User: How can a nanobody grip a surface of strands and loops where charged side chains lie among greasy ones? The target is a cold-shock protein from an unclassified Hyphomicrobium.

Target sequence: MGDLDLFEPGTQIFTGTVRSWSGSFGELVTDSGLAVIFVLQGQPQPQIGERITISARRFRPVYQAGTVTKA

Starting nanobody: EVQLLESGGGLVQAGDSLRLSCAASGRTFILYAMGWFRQAPGKEREFVAAISWLGSVTYYADSVKGRFTISRDNAKNTVYLQMNSLKPEDTAIYYCAASTEYNKDTNDREEVYQYWGQGTQVTVSS

Predicted complex (target, then binder):
């Protein structure tokens, strides 16, 4: 139990600008100002400043990216 | 669960600078957004600053913008508050807090933060 081990079903879509990387952990900010921390699962790493769309599943608080596409 | 310990407080004069530190232990620090709050004598605890997981987004209370800077060093599991141009009105107990969420519209609310330190006293004399 704990706040970091909850896997939530369903896929969420985020579009935003990549702001930083720490290893395969990325942080994007949506147009509304929501920060999203996500992890790549083998996808090529987008550049900082790139606008992307991710399809992701939540494993709180991190989103595991299923697809990453340029927006 | 994460444990938070603030340090770096003290007695200073108006115009001085101080840097507060908040050391985190327990769970993986990168998975928490962090905030600083403060409570002056006889007042309710108020928001000071917040920082996202990787530090790309920060937010400040209007009263500290331009004077205070929040930062984090994820390799050291530490969040910092650099306080410049201190005023007597900044006198308070400063608390570090951790959350699994970051949203600029709600990161100033105490209920968003699940873990809290014990606080460090900052006293600014005129």
């Amino acid at each position: 139990m704990g706040d970091l081990d909850l896997f939530e079903p369903g896929t969420q879509i985020f579009t935003g600008t990549v702001r930083s990387w720490s290893g395969s952990f990325g942080e994007l900010v949506t147009d509304s100002g929501l920060a999203v921390i996500f992890v790549l699962q083998g996808q090529p790493q987008p550049q900082i400043g790139e606008r992307i769309t991710i399809s992701a599943r939540r494993f709180r608080p991190v989103y595991q990216a299923g697809t990453v596409t340029k927006a | 669960e994460v444990q938070l310990l603030e340090s770096g407080g003290g007695l200073v004069q108006a115009g001085d600078s101080l840097r507060l530190s908040c050391a985190a232990s327990g769970r993986t620090f990168i998975l928490y957004a962090m905030g600083w709050f403060r409570q002056a004598p006889g007042k309710e605890r108020e928001f000071v600053a917040a920082i996202s997981w990787l530090g790309s987004v920060t937010y400040y209370a209007d009263s500290v913008k331009g004077r205070f800077t929040i930062s984090r060093d994820n390799a050291k599991n530490t969040v910092y508050l650099q306080m410049n141009s201190l005023k007597p009105e900044d006198t308070a107990i400063y608390y570090c807090a951790a959350s699994t969420e970051y949203n600029k519209d709600t990161n100033d609310r105490e209920e968003v933060y699940q873990y809290w330190g014990q606080g460090t006293q900052v006293t600014v004399s005129s």

Model: It has to cover nonpolar patches while finding partners for the polar groups it buries. All structures and binding effects here are computed, not measured. Numbering runs sequentially along each chain, not by an antibody scheme. Every replacement is in the binder and is compared with the reference, the best design so far.

User: What do L54I, S56D and N103G do?

Model: They are predicted to diminish binding sharply, leaving no reliable pose. In the reference, CDR2's Leu54 lies against the target's Ser20 to Ser22, Gly26 and Glu27, while Ser56 hydrogen-bonds to Glu27. Aspartate could repel that carboxylate, and glycine gives up CDR3's contact with target Leu34.

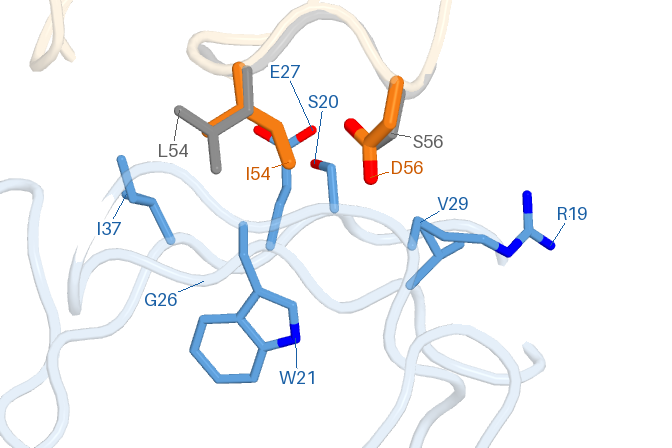
L54I and S56D overlaid on the earlier pose near target Trp21 and Glu27, with old side chains gray, new ones orange and target residues blue. In every panel, a dashed line is a polar contact in that particular model; some don't hold up in repeat predictions, and the text doesn't count them.

User: And T100D, Y102F and N103D, in CDR3?

Model: This round is predicted to boost binding, and becomes the reference. Thr100 touched the target's Asp3, whereas Asp100 meets its Arg60 and Pro61, forming a salt bridge with the arginine. Phe102 rests on target Ala35 and pairs with its backbone, where tyrosine only grazed it. Asp103 keeps the contact with target Leu34. Charge and backbone pairing plausibly both help, though no replacement is isolated.

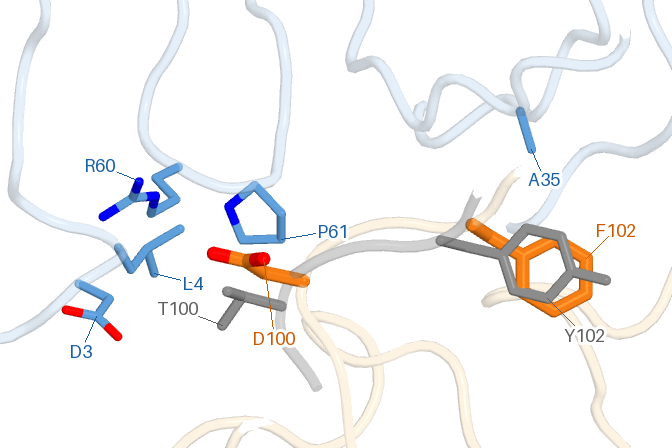
T100D and Y102F with target Asp3, Ala35, Arg60 and Pro61.

User: What about Y32S, W53Y and L54R?

Model: The trio is predicted to be strongly deleterious, and no convincing complex emerges. CDR1's Tyr32 has no stable target contact in the reference, but Trp53 covers the target's Ala35 and Ile37. Arginine at 54 would bring charge to a spot that seems to suit a nonpolar side chain.

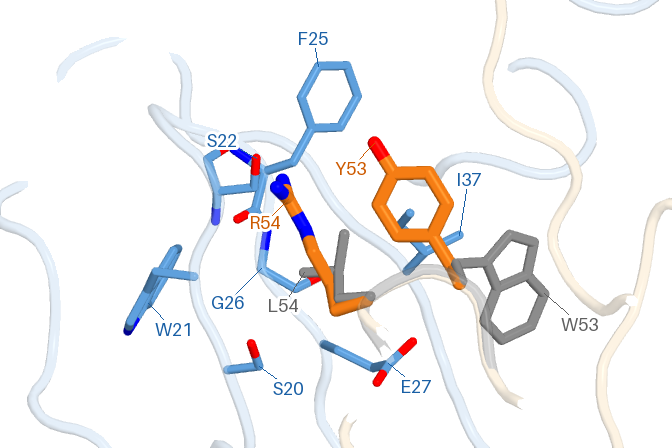
L54R and W53Y on the earlier pose, near target Trp21, Glu27 and Ile37.

User: How do I30G, V57F and D100E fare?

Model: They are predicted to diminish binding greatly, with the docking left uncertain. Glycine removes the CDR1 side chain touching the target's Phe25 and Ile37. Phenylalanine adds bulk near target Val29, and glutamate, though still acidic, may reach Arg60 with poorer geometry.

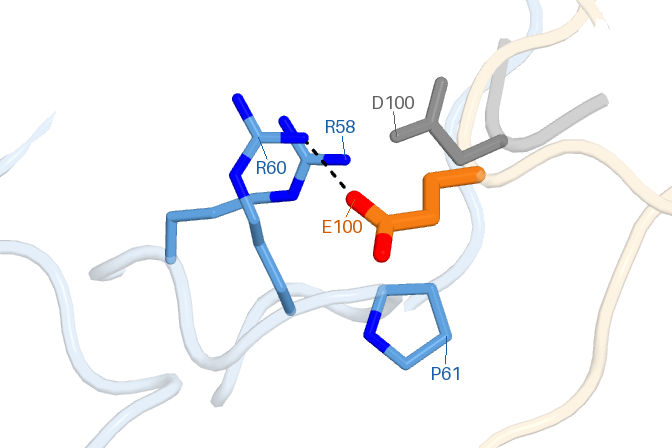
D100E beside target Arg58, Arg60 and Pro61.

User: Suppose we take R27N, F102Y and D103R?

Model: That is predicted to be highly deleterious, and the model cannot place the binder firmly. Asparagine cannot keep binder Arg27's salt bridge to target Asp3, and arginine reverses the charge beside target Leu34. Tyr102 was tolerated at the start, so it is a doubtful sole cause.

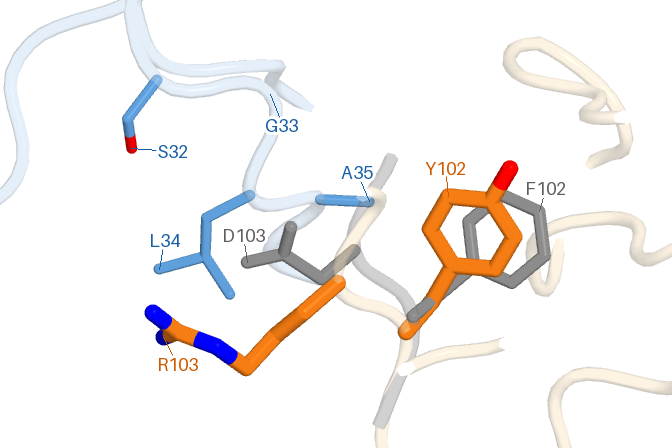
F102Y and D103R beside target Ser32 to Ala35.

User: What happens with L31N, S52G and F102L?

Model: The set is predicted to diminish binding steeply, without a trustworthy pose. Asparagine makes CDR1's contact with target Pro61 polar, glycine deletes the hydroxyl bonding to target Glu27, and leucine removes the ring over target Ala35. Any of these could matter.

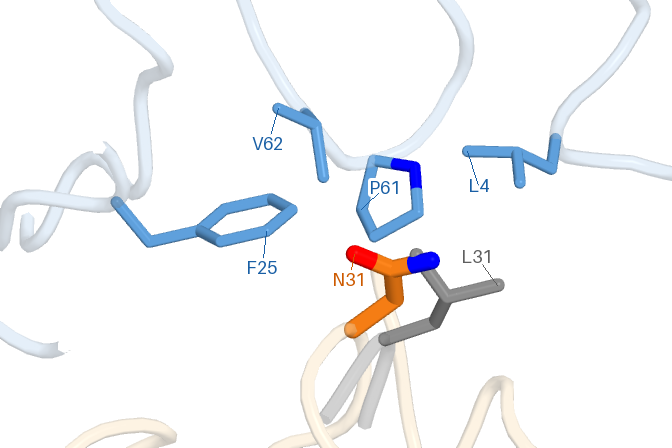
L31N on the earlier pose, near target Phe25, Pro61 and Val62.

User: And R27L with L54K?

Model: The pair is predicted to be severely deleterious, yielding no settled arrangement. Leucine forfeits the salt bridge to target Asp3. Lysine might seem a match for target Glu27, but Leu54 hydrogen-bonds to that residue through its backbone, and its side chain's surroundings may not welcome charge.

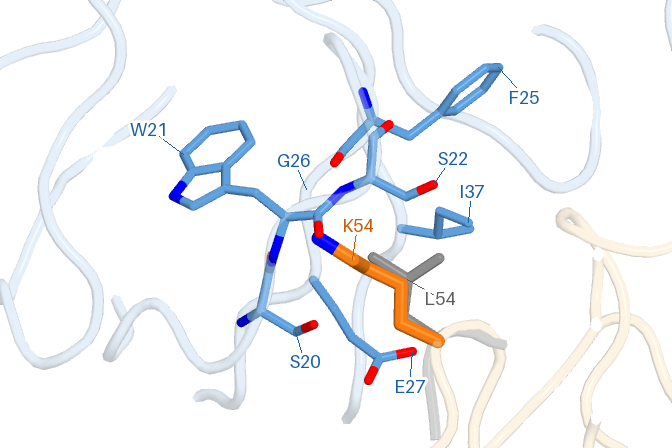
L54K on the earlier pose, near target Trp21, Glu27 and Ile37.

User: Where do W53I, L54N and D100F lead?

Model: They are predicted to diminish binding heavily, and the pose becomes unreliable. Isoleucine offers the target's Ala35 and Ile37 less surface than tryptophan, asparagine puts an amide beside its Trp21, and phenylalanine cannot form a salt bridge with its Arg60.

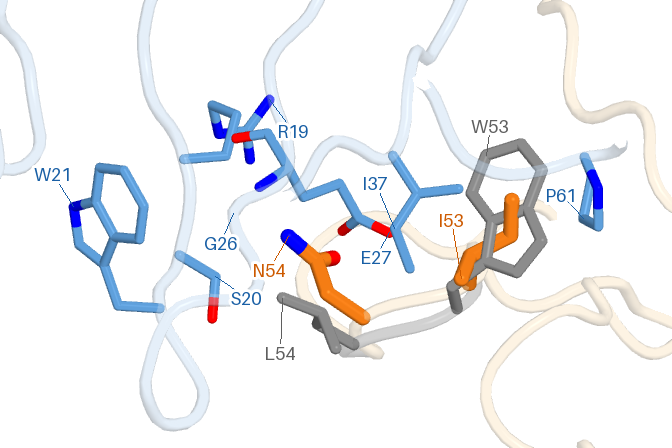
L54N and W53I on the earlier pose, near target Trp21, Ile37 and Pro61.

User: What of L54Y, D100R and F102L?

Model: This combination is predicted to be very deleterious, with no dependable binding mode. Arg100 would face the target's Arg60, turning attraction into likely repulsion. Tyrosine may be too large for Leu54's place, and the ring against target Ala35 goes too.

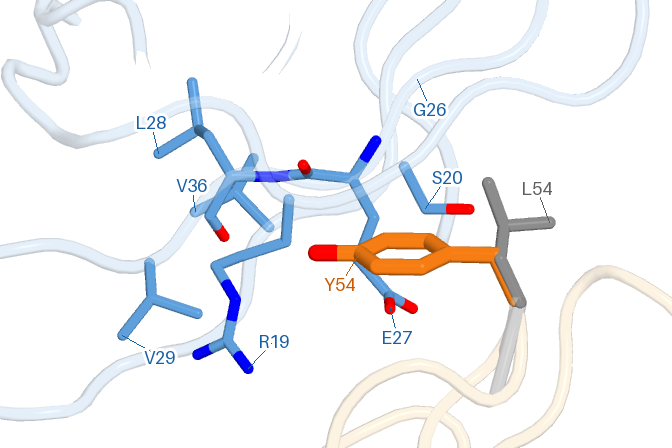
L54Y on the earlier pose, near target Ser20, Glu27 and Val29.

User: How about S56E, D103N and Y115N?

Model: Together they are predicted to diminish binding drastically, leaving the complex ill defined. Asn103 restores a starting residue, and Tyr115 only brushes target Asp3. Suspicion therefore falls on Glu56, which trades serine's hydrogen bond to target Glu27 for a like charge.

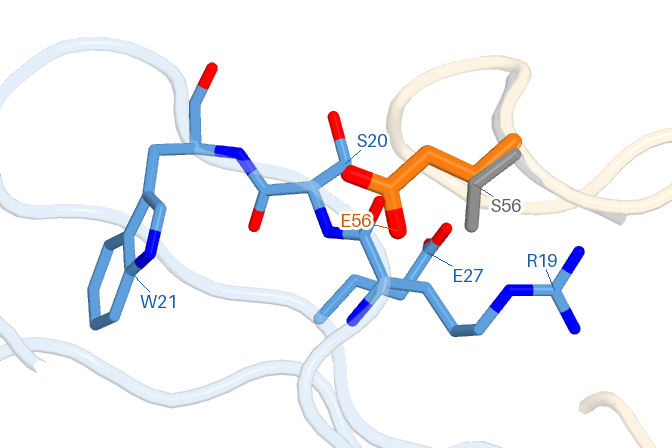
S56E on the earlier pose, near target Arg19 and Glu27.

User: What about I30V and G55A?

Model: These are predicted to be strongly deleterious, with no credible docking. Valine shortens the reach toward the target's Phe25 and Ile37, while Gly55 hardly meets its Glu27. The contacts do not explain so large a loss; perhaps CDR2 needs glycine's backbone freedom to turn.

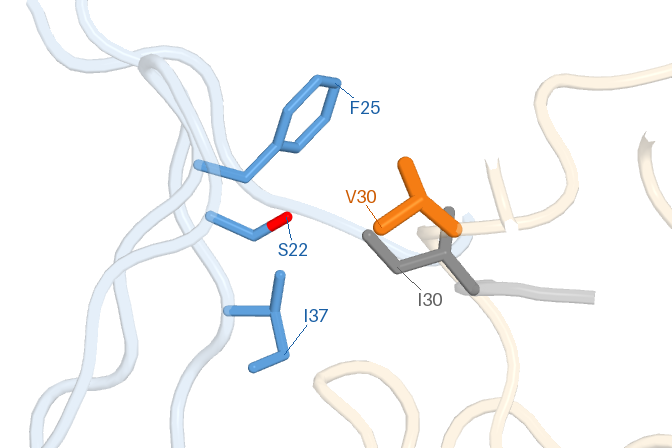
I30V beside target Ser22, Phe25 and Ile37.

User: And L54R paired with D100F?

Model: The pairing is predicted to diminish binding greatly, again without a firm pose. It combines added charge near target Trp21 with loss of the acid facing target Arg60. Neither replacement appears alone, so their shares are unknown.

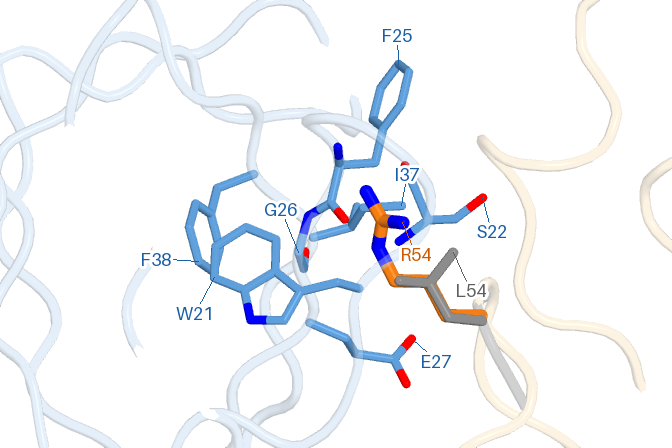
L54R on the earlier pose, near target Trp21, Phe25 and Ile37.

User: What do L54N, G55V and V57I give?

Model: They are predicted to be highly deleterious, and the binder's placement is unresolved. Asparagine shrinks the nonpolar surface against the target's Trp21 and Ile37, and branched valine could strain the turn. Val57 only skims target Val29, making isoleucine a less obvious culprit.

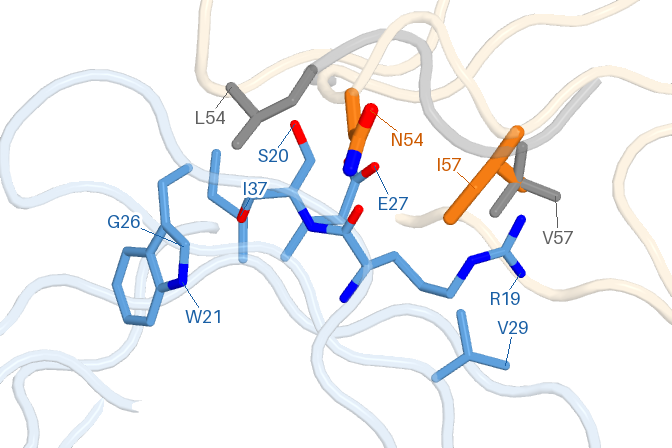
L54N and V57I on the earlier pose, near target Trp21, Glu27 and Val29.

User: How do Y59L and D100L do?

Model: They are predicted to be beneficial, and both enter the reference. Leu100 still touches the target's Arg60 and Pro61, while binder Glu101 takes over the salt bridge and Trp53 reaches Pro61. Phe102, however, loses its hold on target Ala35, and Ser56 its backbone bond to target Arg19. Position 59 has no lasting target contact either way, so the source of the gain is unclear. An acid at 100 appears dispensable when a neighbor can serve Arg60.

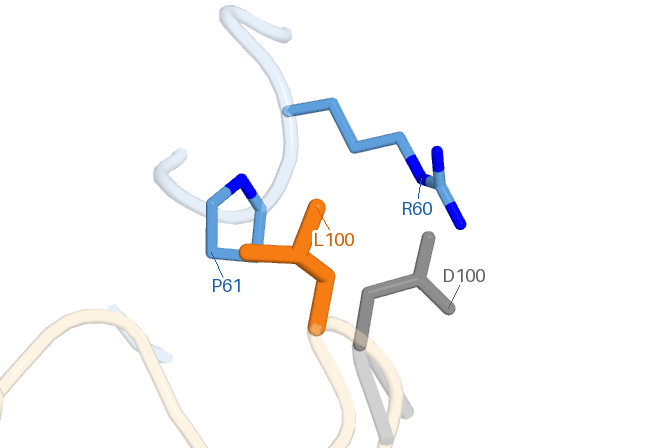
D100L beside target Arg60 and Pro61.

User: And W53F, V57L and L100D?

Model: This set is predicted to boost binding, giving a new reference. Phe53 gives up target Pro61 but keeps Ala35, Ile37 and the backbone bond to Glu27. Leu57 extends from target Val29 to Gly33. Asp100 regains its salt bridge to target Arg60, now alongside Glu101, and adds a backbone hydrogen bond to target Arg58. Binder Phe102 recovers target Ala35, and binder Leu31 reaches target Val62. The gain may be shared among these changes.

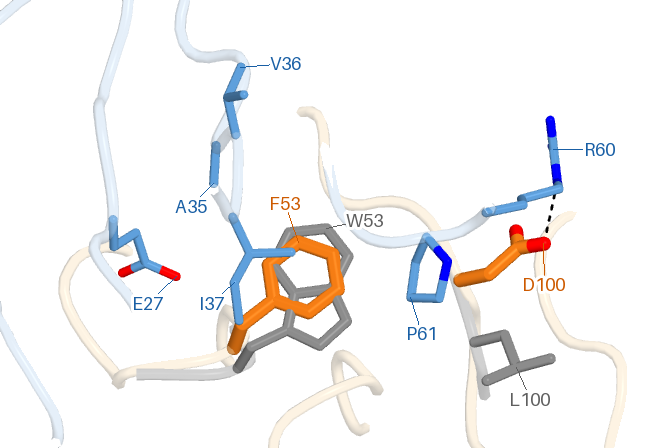
W53F and L100D with target Ala35, Ile37, Arg60 and Pro61.

User: What about F53H and S56L?

Model: They are predicted to be severely deleterious, with no well-supported pose. Histidine sets a polar ring against the target's nonpolar Ala35 and Ile37. Leucine lacks serine's hydroxyl, so target Glu27 probably loses a partner.

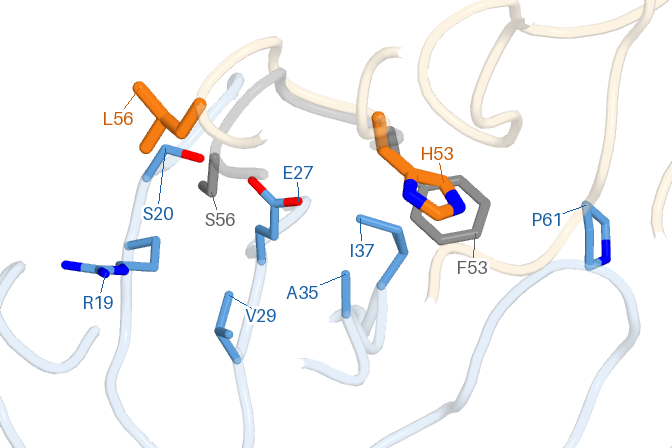
S56L and F53H near target Glu27, Ala35 and Ile37.

User: And L54H, E101D and D103L?

Model: These are predicted to diminish binding sharply, leaving the orientation in doubt. Histidine adds polarity beside target Trp21, and the shorter Asp101 may fall short of target Arg60. Asp103 only grazes the target's Ser32 to Leu34, so leucine there removes little direct contact.

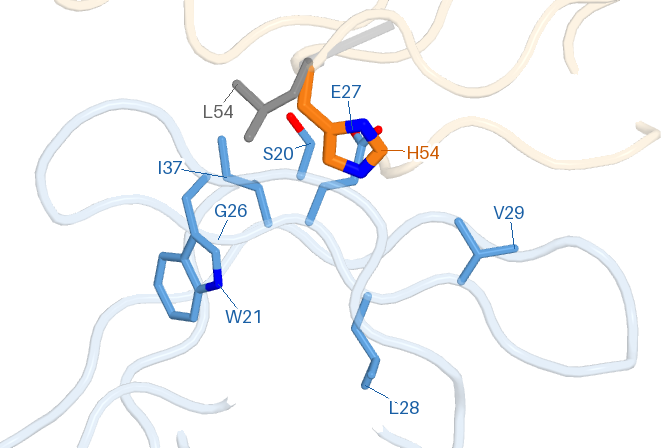
L54H on the earlier pose, near target Trp21, Glu27 and Ile37.

User: Which design is best overall, and what does this target want?

Model: The best carries W53F, V57L, Y59L, T100D, Y102F and N103D. It is predicted to bind far better than the start, with moderate confidence in its interface.

Final nanobody: EVQLLESGGGLVQAGDSLRLSCAASGRTFILYAMGWFRQAPGKEREFVAAISFLGSLTLYADSVKGRFTISRDNAKNTVYLQMNSLKPEDTAIYYCAASDEFDKDTNDREEVYQYWGQGTQVTVSS

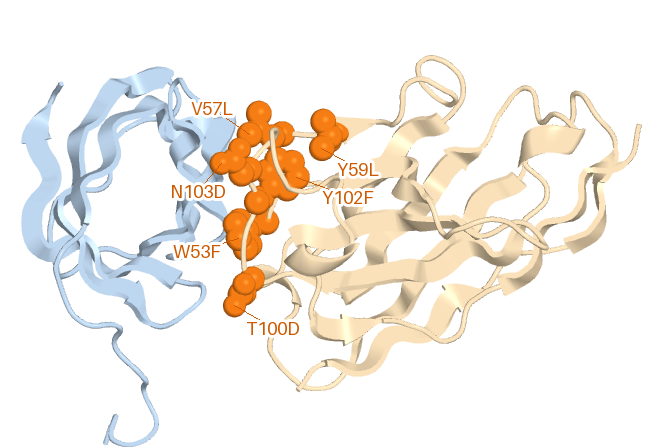
The final complex, target pale blue and binder pale orange, with side chains that differ from the start as orange spheres.

The predictions favor a CDR2 built around target Glu27, with small hydroxyl side chains at 52 and 56 and backbone hydrogen bonds from 53, 54 and 56. They favor nonpolar cover nearby: phenylalanine at 53 over the target's Ala35 and Ile37, leucine at 54 against its Trp21, leucine at 57 by its Val29, and Ile30 and Leu31 by its Phe25. In CDR3, they favor acids at 100 and 101 facing target Arg60, with Phe102 and Lys104 pairing backbone to backbone with target Ala35 and Gly33.

Since replacements always come in groups, the cautions are inferences. The predictions argue against replacing Leu54 or Gly55, putting an acid or a greasy side chain at 56, placing a polar ring at 53, or facing target Arg60 with a positive charge.